# A helical minibinder against a MobB domain-containing protein

The surface we are looking at was built around a short, mostly hydrophobic strand. On one side lay a helix bearing an aspartate, together with a loop rich in small residues. On the other lay a helix presenting a phenylalanine. This patch belonged to our target, a molybdopterin-guanine dinucleotide biosynthesis protein B (MobB) domain-containing protein from an Acidobacteriota bacterium, and a minibinder of 63 residues covered it.

The target sequence: MTILVVGGHARKVGKTAVAAGIIAAFPRAGWTAVKISHHFHGEDPDRDGCLISEETSLRGENDSSRFLAAGARRSFWVRVDAARSESWTARLEPILRSSPFLILEGNAVLDHLRPDLHIMVLRYEVAEFKESARGFLGRADAVVVIGEEASAPPWDGIDADALSGAAVFAAPDPRTLPAGLVDFLASRFPSLS

The starting binder: MSEKERLKRELEELIERARREGLYDPRVEKMVENIEIMLALGTSPDLRIVRVILKAVARRLFG

Backbone model:
């Protein structure tokens, strides 16, 4: 079982598009995709502090539908109560065991499992850098930098040396997966092809 | 001389100096591995990132 995690430094940096691009680049992998988020609006979590929904529509506007449209065999949206992280991770276990290849979007899972690869998505034009994401940047295996003129990171306390622990690939926008990243993944995980 | 070849020379010079000054540690080794991957697989935007990383690492190691 191979687990990839795609995270980012903030909201709306292109995490979903990068994850969907990876799914589309390896259509024979039989991906199970999981979107993890912390938002509960008008719905009660179960006793384990989560709400798990399996996506069935290729045409929905949400992130889990985008994963199906990209070619995932199954896609889940997992909404979690951050205060109960120990309880909701046990609920993921059946999903994690259900497929030879999983791609999870969201940094929250990194406190509770070690993926086979962690990809961090950075978008230099987005000024926010979440404090929780700062600790993960130096440990990422690969980094995707979104934007036309990728150069030194613009955020306070983060310089290009923070990227030195990862293979770094530039993309002009999040819908264009770097060819170098695809080759890197194929080399690292030959069974994806 | 291509940008890739220029960056490979800069990497080699960094490695030689780090070894000479006793600064070649596991963190430098990891950076070298990643840059070699990027030089093998990368396109022009990726090469600009390599240059920026090399400069930042050199500044940390040598001042």
């Amino acid at each position: 079982m191979t687990i990839l995690v795609v995270g980012g430094h903030a909201r709306k940096v292109g995490k979903t598009a990068v994850a969907a691009g990876i799914i589309a680049a390896f259509p024979r992998a039989g991906w199970t995709a999981v979107k993890i988020s912390h938002h509960f609006h008008g719905e009660d979590p179960d006793r384990d502090g989560c709400l798990i929904s399996e996506e069935t529509s290729l045409r929905g506007e949400n992130d889990s539908s985008r994963f199906l449209a990209a070619g995932a065999r199954r896609s889940f949206w997992v909404r979690v109560d951050a205060a109960r992280s120990e309880s909701w991770t046990a609920r993921l276990e059946p999903i994690l065991r259900s497929s030879p290849f999983l791609i999870l979007e969201g940094n929250a899972v990194l406190d509770h499992l070690r993926p086979d690869l962690h990809i961090m998505v950075l978008r230099y034009e987005v000024a926010e850098f979440k404090e929780s994401a700062r600790g993960f940047l130096g440990r990422a295996d690969a980094v995707v930098v979104i934007g036309e003129e990728a150069s030194a990171p613009p955020w306070d306390g983060i310089d290009a040396d923070a990227l030195s622990g990862a293979a770094v690939f530039a993309a002009p926008d999040p819908r264009t997966l770097p060819a170098g990243l695809v080759d890197f993944l194929a080399s690292r995980f030959p069974s994806l092809s | 001389m291509s940008e890739k070849e220029r960056l490979k020379r800069e990497l080699e010079e960094l490695i030689e100096r780090a070894r000479r000054e006793g600064l070649y540690d596991p963190r430098v080794e990891k950076m070298v591995e990643n840059i070699e991957i990027m030089l093998a697989l990368g396109t022009s935007p990726d090469l600009r990132i390599v240059r920026v990383i090399l400069k930042a690492v050199a500044r940390r190691l040598f001042g």

Every structure and binding outcome here came from computation, and none was measured. A script chose the substitutions, and each variant was built on and compared with the best design so far, which I will call the reference. To keep the chains apart, remember that residue numbers up to 63 refer to the binder, while those above 100 refer to the target.

At the start, binder helix 2 lay along the target's strand, where N34 made hydrogen bonds to the backbone of S164, G165 and A167. Helix 3 ran from D46, beside target A170, to R60, which formed a salt bridge with target D161.

## Helix 3 and the outlying helix 1

We begin with V52L, in helix 3, where the valine rested against target S151, A152 and A160. This variant's predicted binding was stronger than that of the starting design. The leucine kept only S151, while binder D46 picked up target F169. Those contacts did not clearly explain the gain, but leucine reaches farther than valine and generally suits a helix better, and either property may have helped. V52L was carried forward in the new reference.

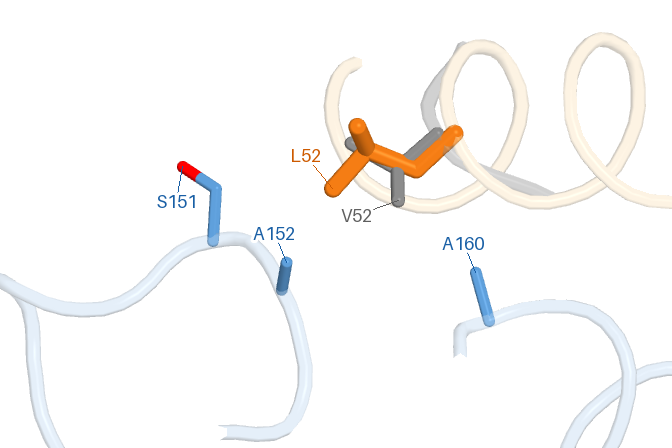
V52L is shown beside target S151, A152 and A160, with the old side chain in gray, the new one in orange and the target's residues in blue. Here and below, any dashes link polar atoms that lie close in one sampled model; the text goes by what most predictions agree on, which may be fewer bonds.

P45A replaced a proline near the start of helix 3 that only grazed target A170. For predicted binding, it was inconsequential, and the reference stood. The alanine brushed A150 and A170, and binder I49 lost touch with target V145. Probably neither side chain engaged the target enough to matter.

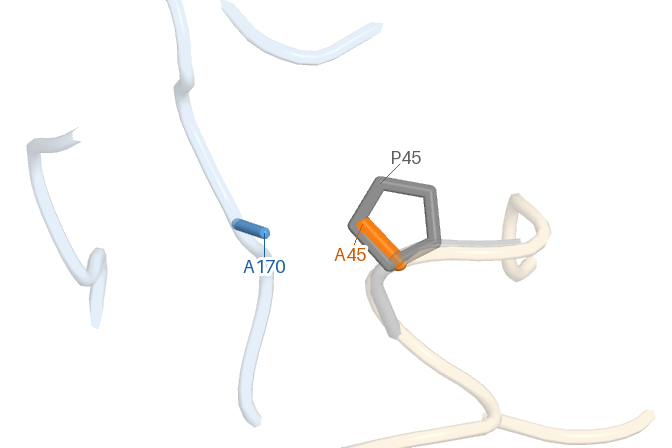
P45A is shown next to target A170.

E13R reversed a charge in helix 1, at a glutamate with no lasting contact with the target. What followed for modelled binding was no net effect, so it was not kept. The arginine found no partner either, presumably because it sat too far from the interface.

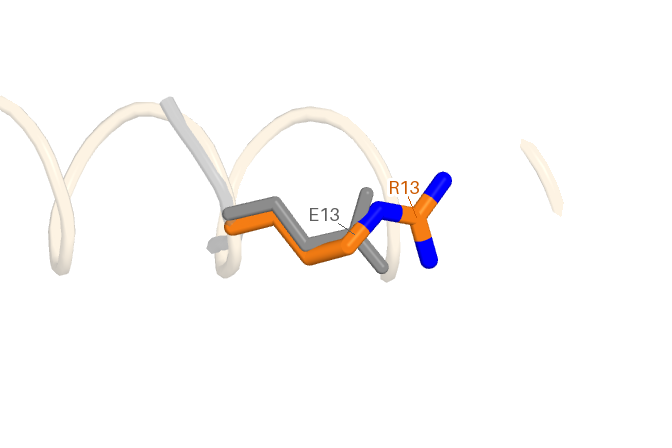
E13R is shown with no target residue near enough to draw.

## Helix 2 and the strand

M38Q/P45A combined the proline substitution with a change in helix 2, where the methionine lay against target A167 and V168. The result was approximate parity in predicted affinity, and the reference stayed. Q38 kept both contacts and added a hydrogen bond to the V168 backbone. Binder A45 met target E149 and I53 reached V168, but N34 lost its bond to S164. The gains and the loss may have cancelled out.

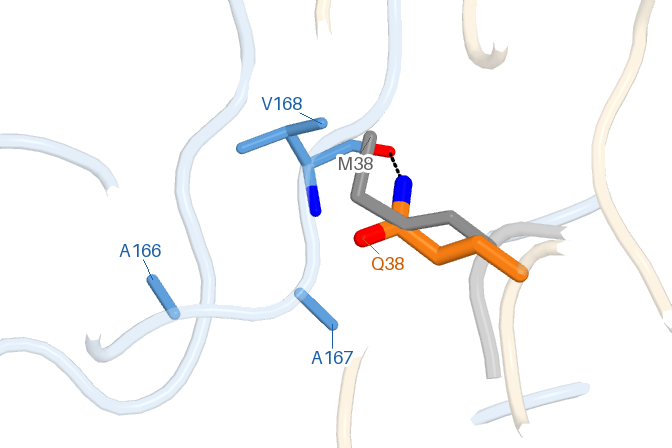
M38Q is shown against target A166, A167 and V168.

L14I/M38Q paired the same replacement of the strand-facing methionine with a substitution at L14, a helix 1 residue outside the interface. This variant's computed binding was far weaker than that of the reference. Q38 again bonded to V168, with the same shifts at I53 and N34, so the contacts did not explain the drop. Since glutamine had been tolerated alongside P45A, suspicion fell on L14I, whose branching close to the backbone might have disturbed the binder's own packing. It was not tested alone, however.

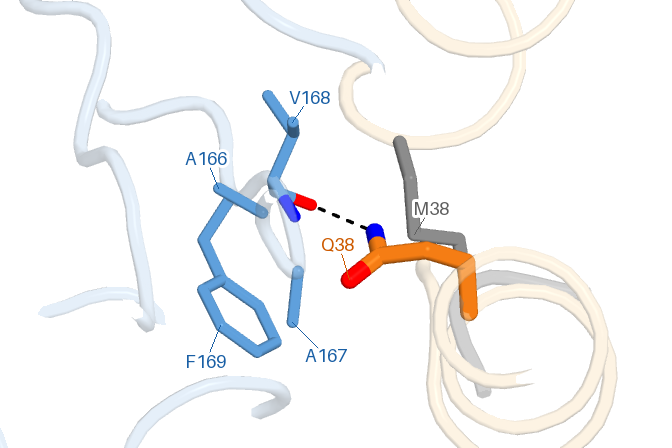
M38Q is shown with target A166, A167, V168 and F169.

E36R/P45A changed a helix 2 glutamate that had no regular target partner, along with the proline that skimmed A170. The pair was predicted to make little difference to binding and was set aside. R36 stayed clear of the target, and A45 only skimmed A170. The contacts of D46 with F169 and of I49 with V145 disappeared, apparently at little cost.

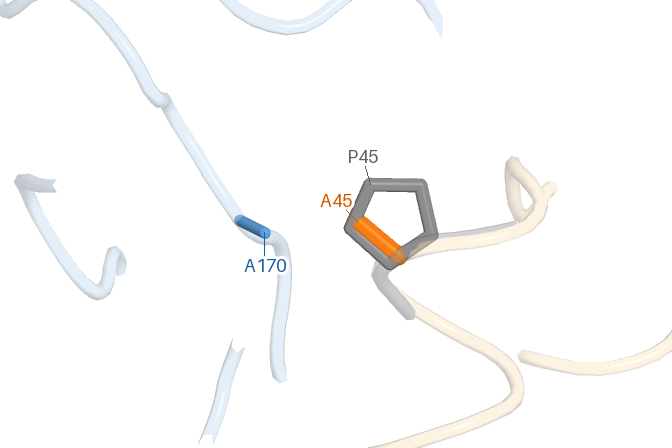
P45A is shown beside target A170.

## The flanks of the site and the outlying residues

E10D/L41I altered a helix 1 glutamate away from the interface and a helix 2 leucine that leaned on target D183 and F184. What followed was an enhancement of predicted binding. I41 held both contacts and added F169, so it now touched both phenylalanines. M38 also reached F169 and I53 reached V168, while N34 gave up its bond to S164. A better hydrophobic fit is a plausible reason, although the two substitutions were not separated. Both joined V52L in the new reference.

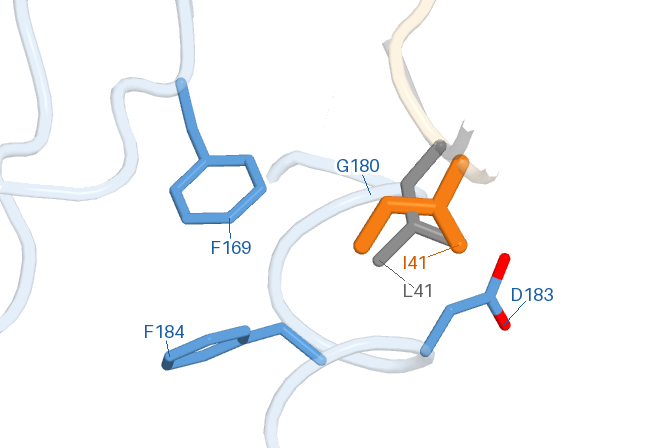
L41I is shown among target F169, G180, D183 and F184.

S2T/E12R changed a serine in the binder's opening loop and a glutamate in helix 1, neither in sustained contact with the target. It led to a large loss of predicted affinity and was dropped. The new residues made no sustained contact either, so the interface offered no explanation.

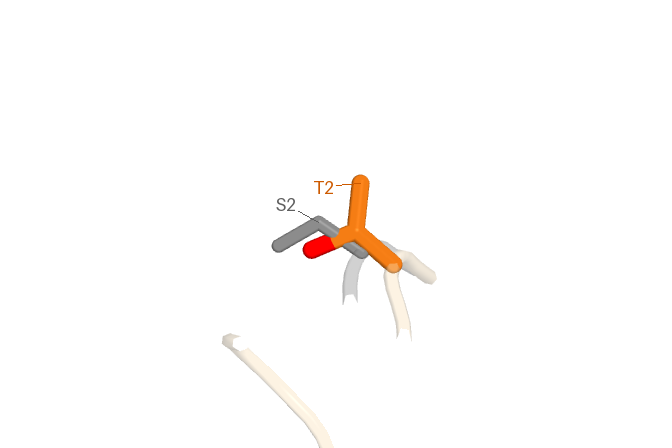
S2T is shown with no target residue within drawing distance.

L52F/A56E enlarged two helix 3 residues: the leucine on target S151, and the alanine against A160 and D161. Binding of this variant was expected to be much weaker than that of the reference. F52 spread across S151, A152 and P153, but E56 retained only A160, and N34 lost its hydrogen bond to A167. The glutamate may have been repelled by D161, or the ring may have displaced the helix; this pair could not tell us which.

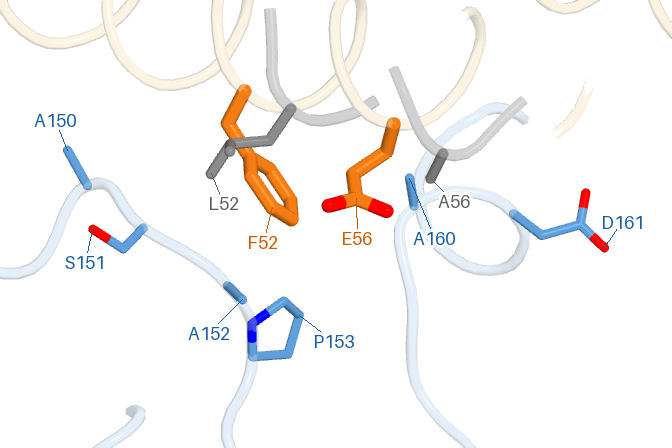
L52F/A56E is shown with target S151, A152, P153, A160 and D161.

I41A trimmed the isoleucine that touched target F169, D183 and F184. For modelled binding, this was very harmful. The alanine made only glancing contact with F169 and G180. Binder M38 and D46 both lost F169, and N34 lost its bond to A167. It seems that hydrophobic bulk at position 41 helped to seat the neighbouring residues as well.

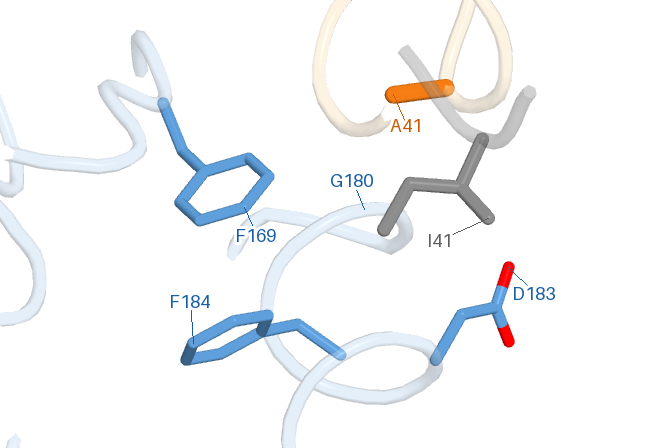
I41A is shown facing target F169, G180, D183 and F184.

R48E reversed the charge of a helix 3 arginine that had no persistent target contact. Severe impairment of predicted binding followed. The glutamate had no such contact either, but the nearby target loop carried E148 and E149. Charges act without touching, so an attraction to that acidic loop may have become a repulsion.

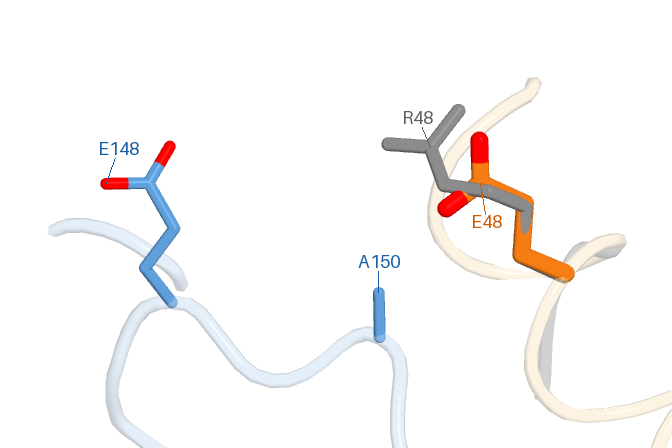
R48E is shown near target E148 and A150.

L52K put a lysine in place of the leucine that rested on target S151. Predicted affinity came out about level, and the reference kept its leucine. The lysine exchanged that packing for hydrogen bonds to the backbone of E149 and A150. This loop could apparently be engaged in either way, and both residues offered more reach and a greater liking for helices than the original valine.

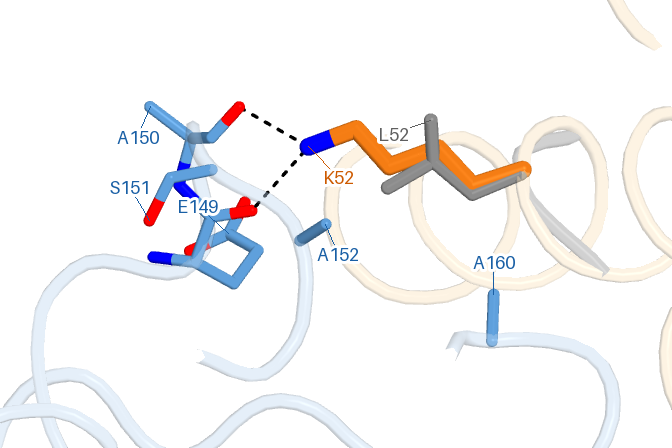
L52K is shown with target E149, A150, S151, A152 and A160.

## The contact face of helix 2

M38L replaced the methionine lying across target A167, V168 and F169. This variant's modelled binding fell far below that of the reference. The leucine kept V168 and F169 but lost A167. N34 also lost its bond to A167 and I41 lost F169, although R48 gained contact with E149. Methionine and the previously tolerated glutamine are both long and flexible, which suggests that shape mattered more here than hydrophobicity alone.

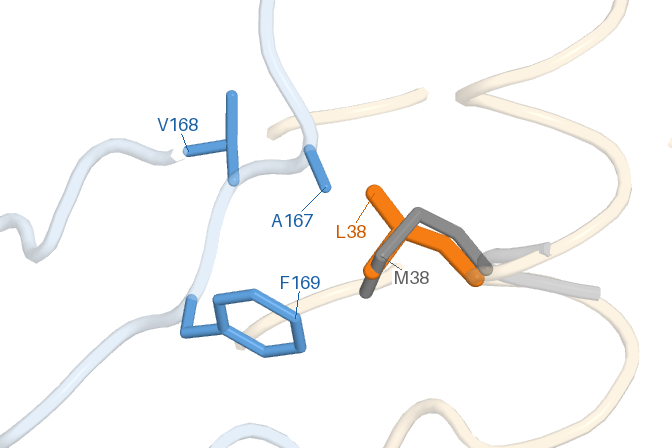
M38L is shown against target A167, V168 and F169.

R27M/M31Y replaced an arginine that formed a salt bridge with target D161 and a methionine that touched S164. The pair was computed to be highly detrimental to binding. The binder could not be placed reliably on the target, so I cannot describe new contacts. Removal of the charge, crowding by the tyrosine, or both could have been responsible.

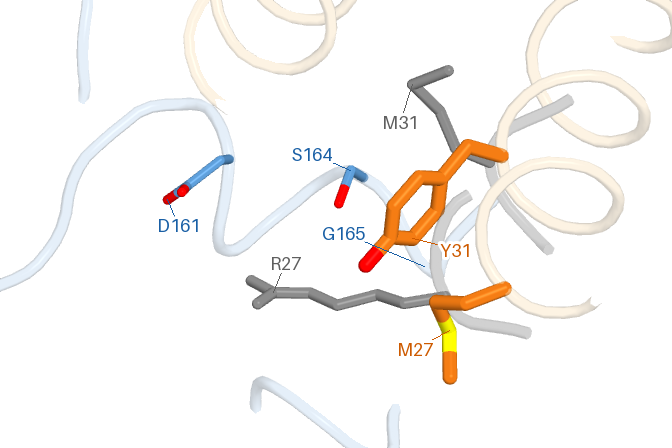
R27M/M31Y is shown with target D161, S164 and G165.

I41K introduced a charge where the isoleucine met target F169, D183 and F184. What followed was a steep decline in predicted binding, and the arrangement of the complex was again uncertain. Despite the nearby aspartate, burying a charged group beside two phenylalanines was probably costly. Together with the alanine result, this pointed to a need for both size and hydrophobicity.

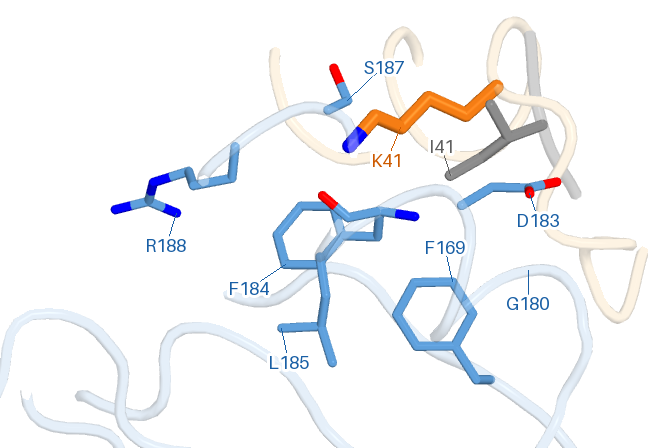
I41K, laid onto the earlier design's pose, is shown among target residues including F169, G180, D183 and F184.

M31W placed a tryptophan where the methionine touched target S164. It gave a loss in predicted affinity, so the reference stood. The tryptophan still touched S164, and N34 regained its bond to that residue's backbone, but lost both its bond and its packing with A167. The bulky ring may have nudged helix 2 away from the strand.

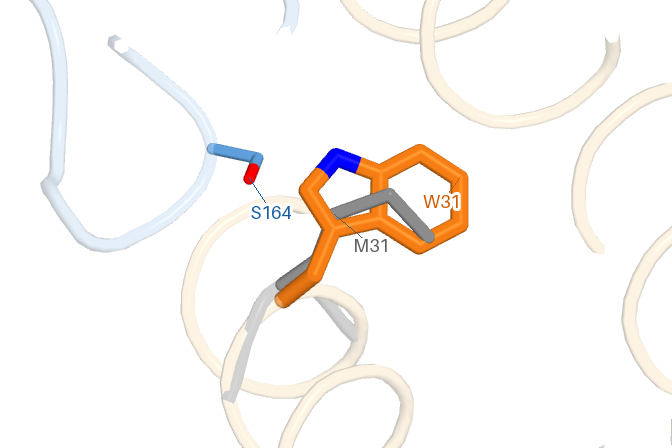
M31W is shown beside target S164.

## The polar contacts and the loop

D46S shortened the helix 3 aspartate that lay against target F169 and hydrogen-bonded to the A170 backbone. This variant's predicted binding was much weaker than that of the reference. The serine lost both contacts and merely brushed V168. Although I41 gained G180, the N34 bond to A167 went, as did the contacts of M38 with F169 and I53 with A160. The aspartate probably pinned the binder to this end of the strand, at a distance serine could not span.

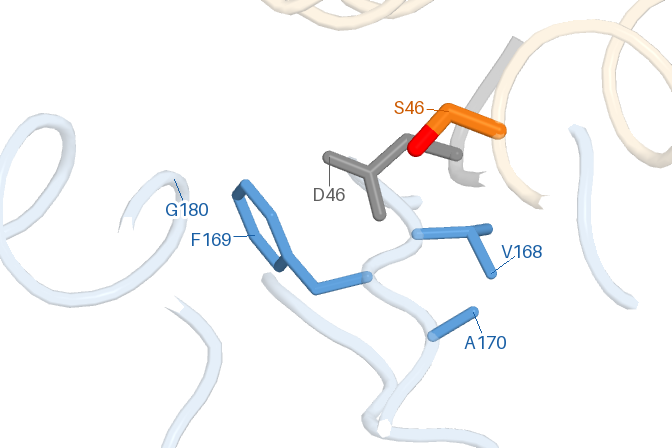
D46S is shown with target V168, F169, A170 and G180.

R27F/L52Y put aromatic rings in place of the arginine paired with target D161 and the leucine on S151. For computed binding, this was very damaging, and it was not kept. F27 scarcely reached S164, while Y52 lay on S151 and A152. Binder R59 gained a salt bridge with target D159, but R60 lost its packing on D161, I41 lost D183, and N34 lost its bond to A167. A looser hold on D161 may have contributed, though the tyrosine could not be ruled out.

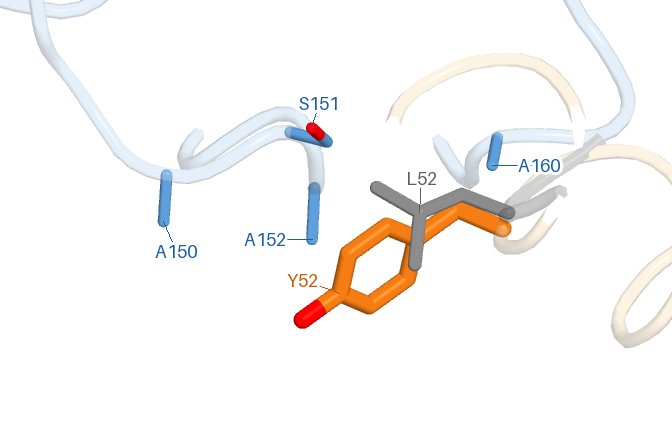
L52Y is shown with target A150, S151, A152 and A160.

## The interface as a whole

The best design overall was E10D/L41I/V52L. Its predicted binding was far better than that of the starting design, and its interface was modelled with confidence.

Its sequence: MSEKERLKRDLEELIERARREGLYDPRVEKMVENIEIMLAIGTSPDLRIVRLILKAVARRLFG

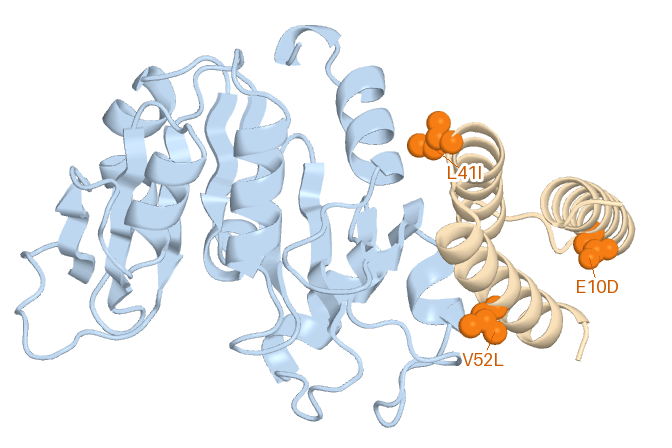
The whole final complex is shown with the target in pale blue, the binder in pale orange and the side chains that differ from the start as orange spheres.

So what did this target want from a binder? The predictions favored hydrophobic cover over its strand and phenylalanines: a substantial aliphatic residue such as isoleucine at binder position 41, and a long, flexible one such as methionine at 38. I37, I49 and I53 completed that cover, though they were never varied.

They also favored polar side chains able to reach the target's backbone, with aspartate at 46 bonding to A170 and asparagine at 34 bonding to G165 and A167. N34 was never substituted, but its bond to A167 vanished in many of the poorer variants. Around the edges, the favored designs kept arginines at 27 and 60 beside target D161, and at 48 near the acidic loop. Leucine and lysine served about equally at 52.

The predictions argued against alanine or lysine at 41, leucine at 38, serine at 46, glutamate at 48 and tryptophan at 31. Aromatic rings at 52, glutamate at 56 and the removal of R27 deserve caution too, although each appeared only alongside another substitution. Even positions away from the interface could not be assumed safe to change.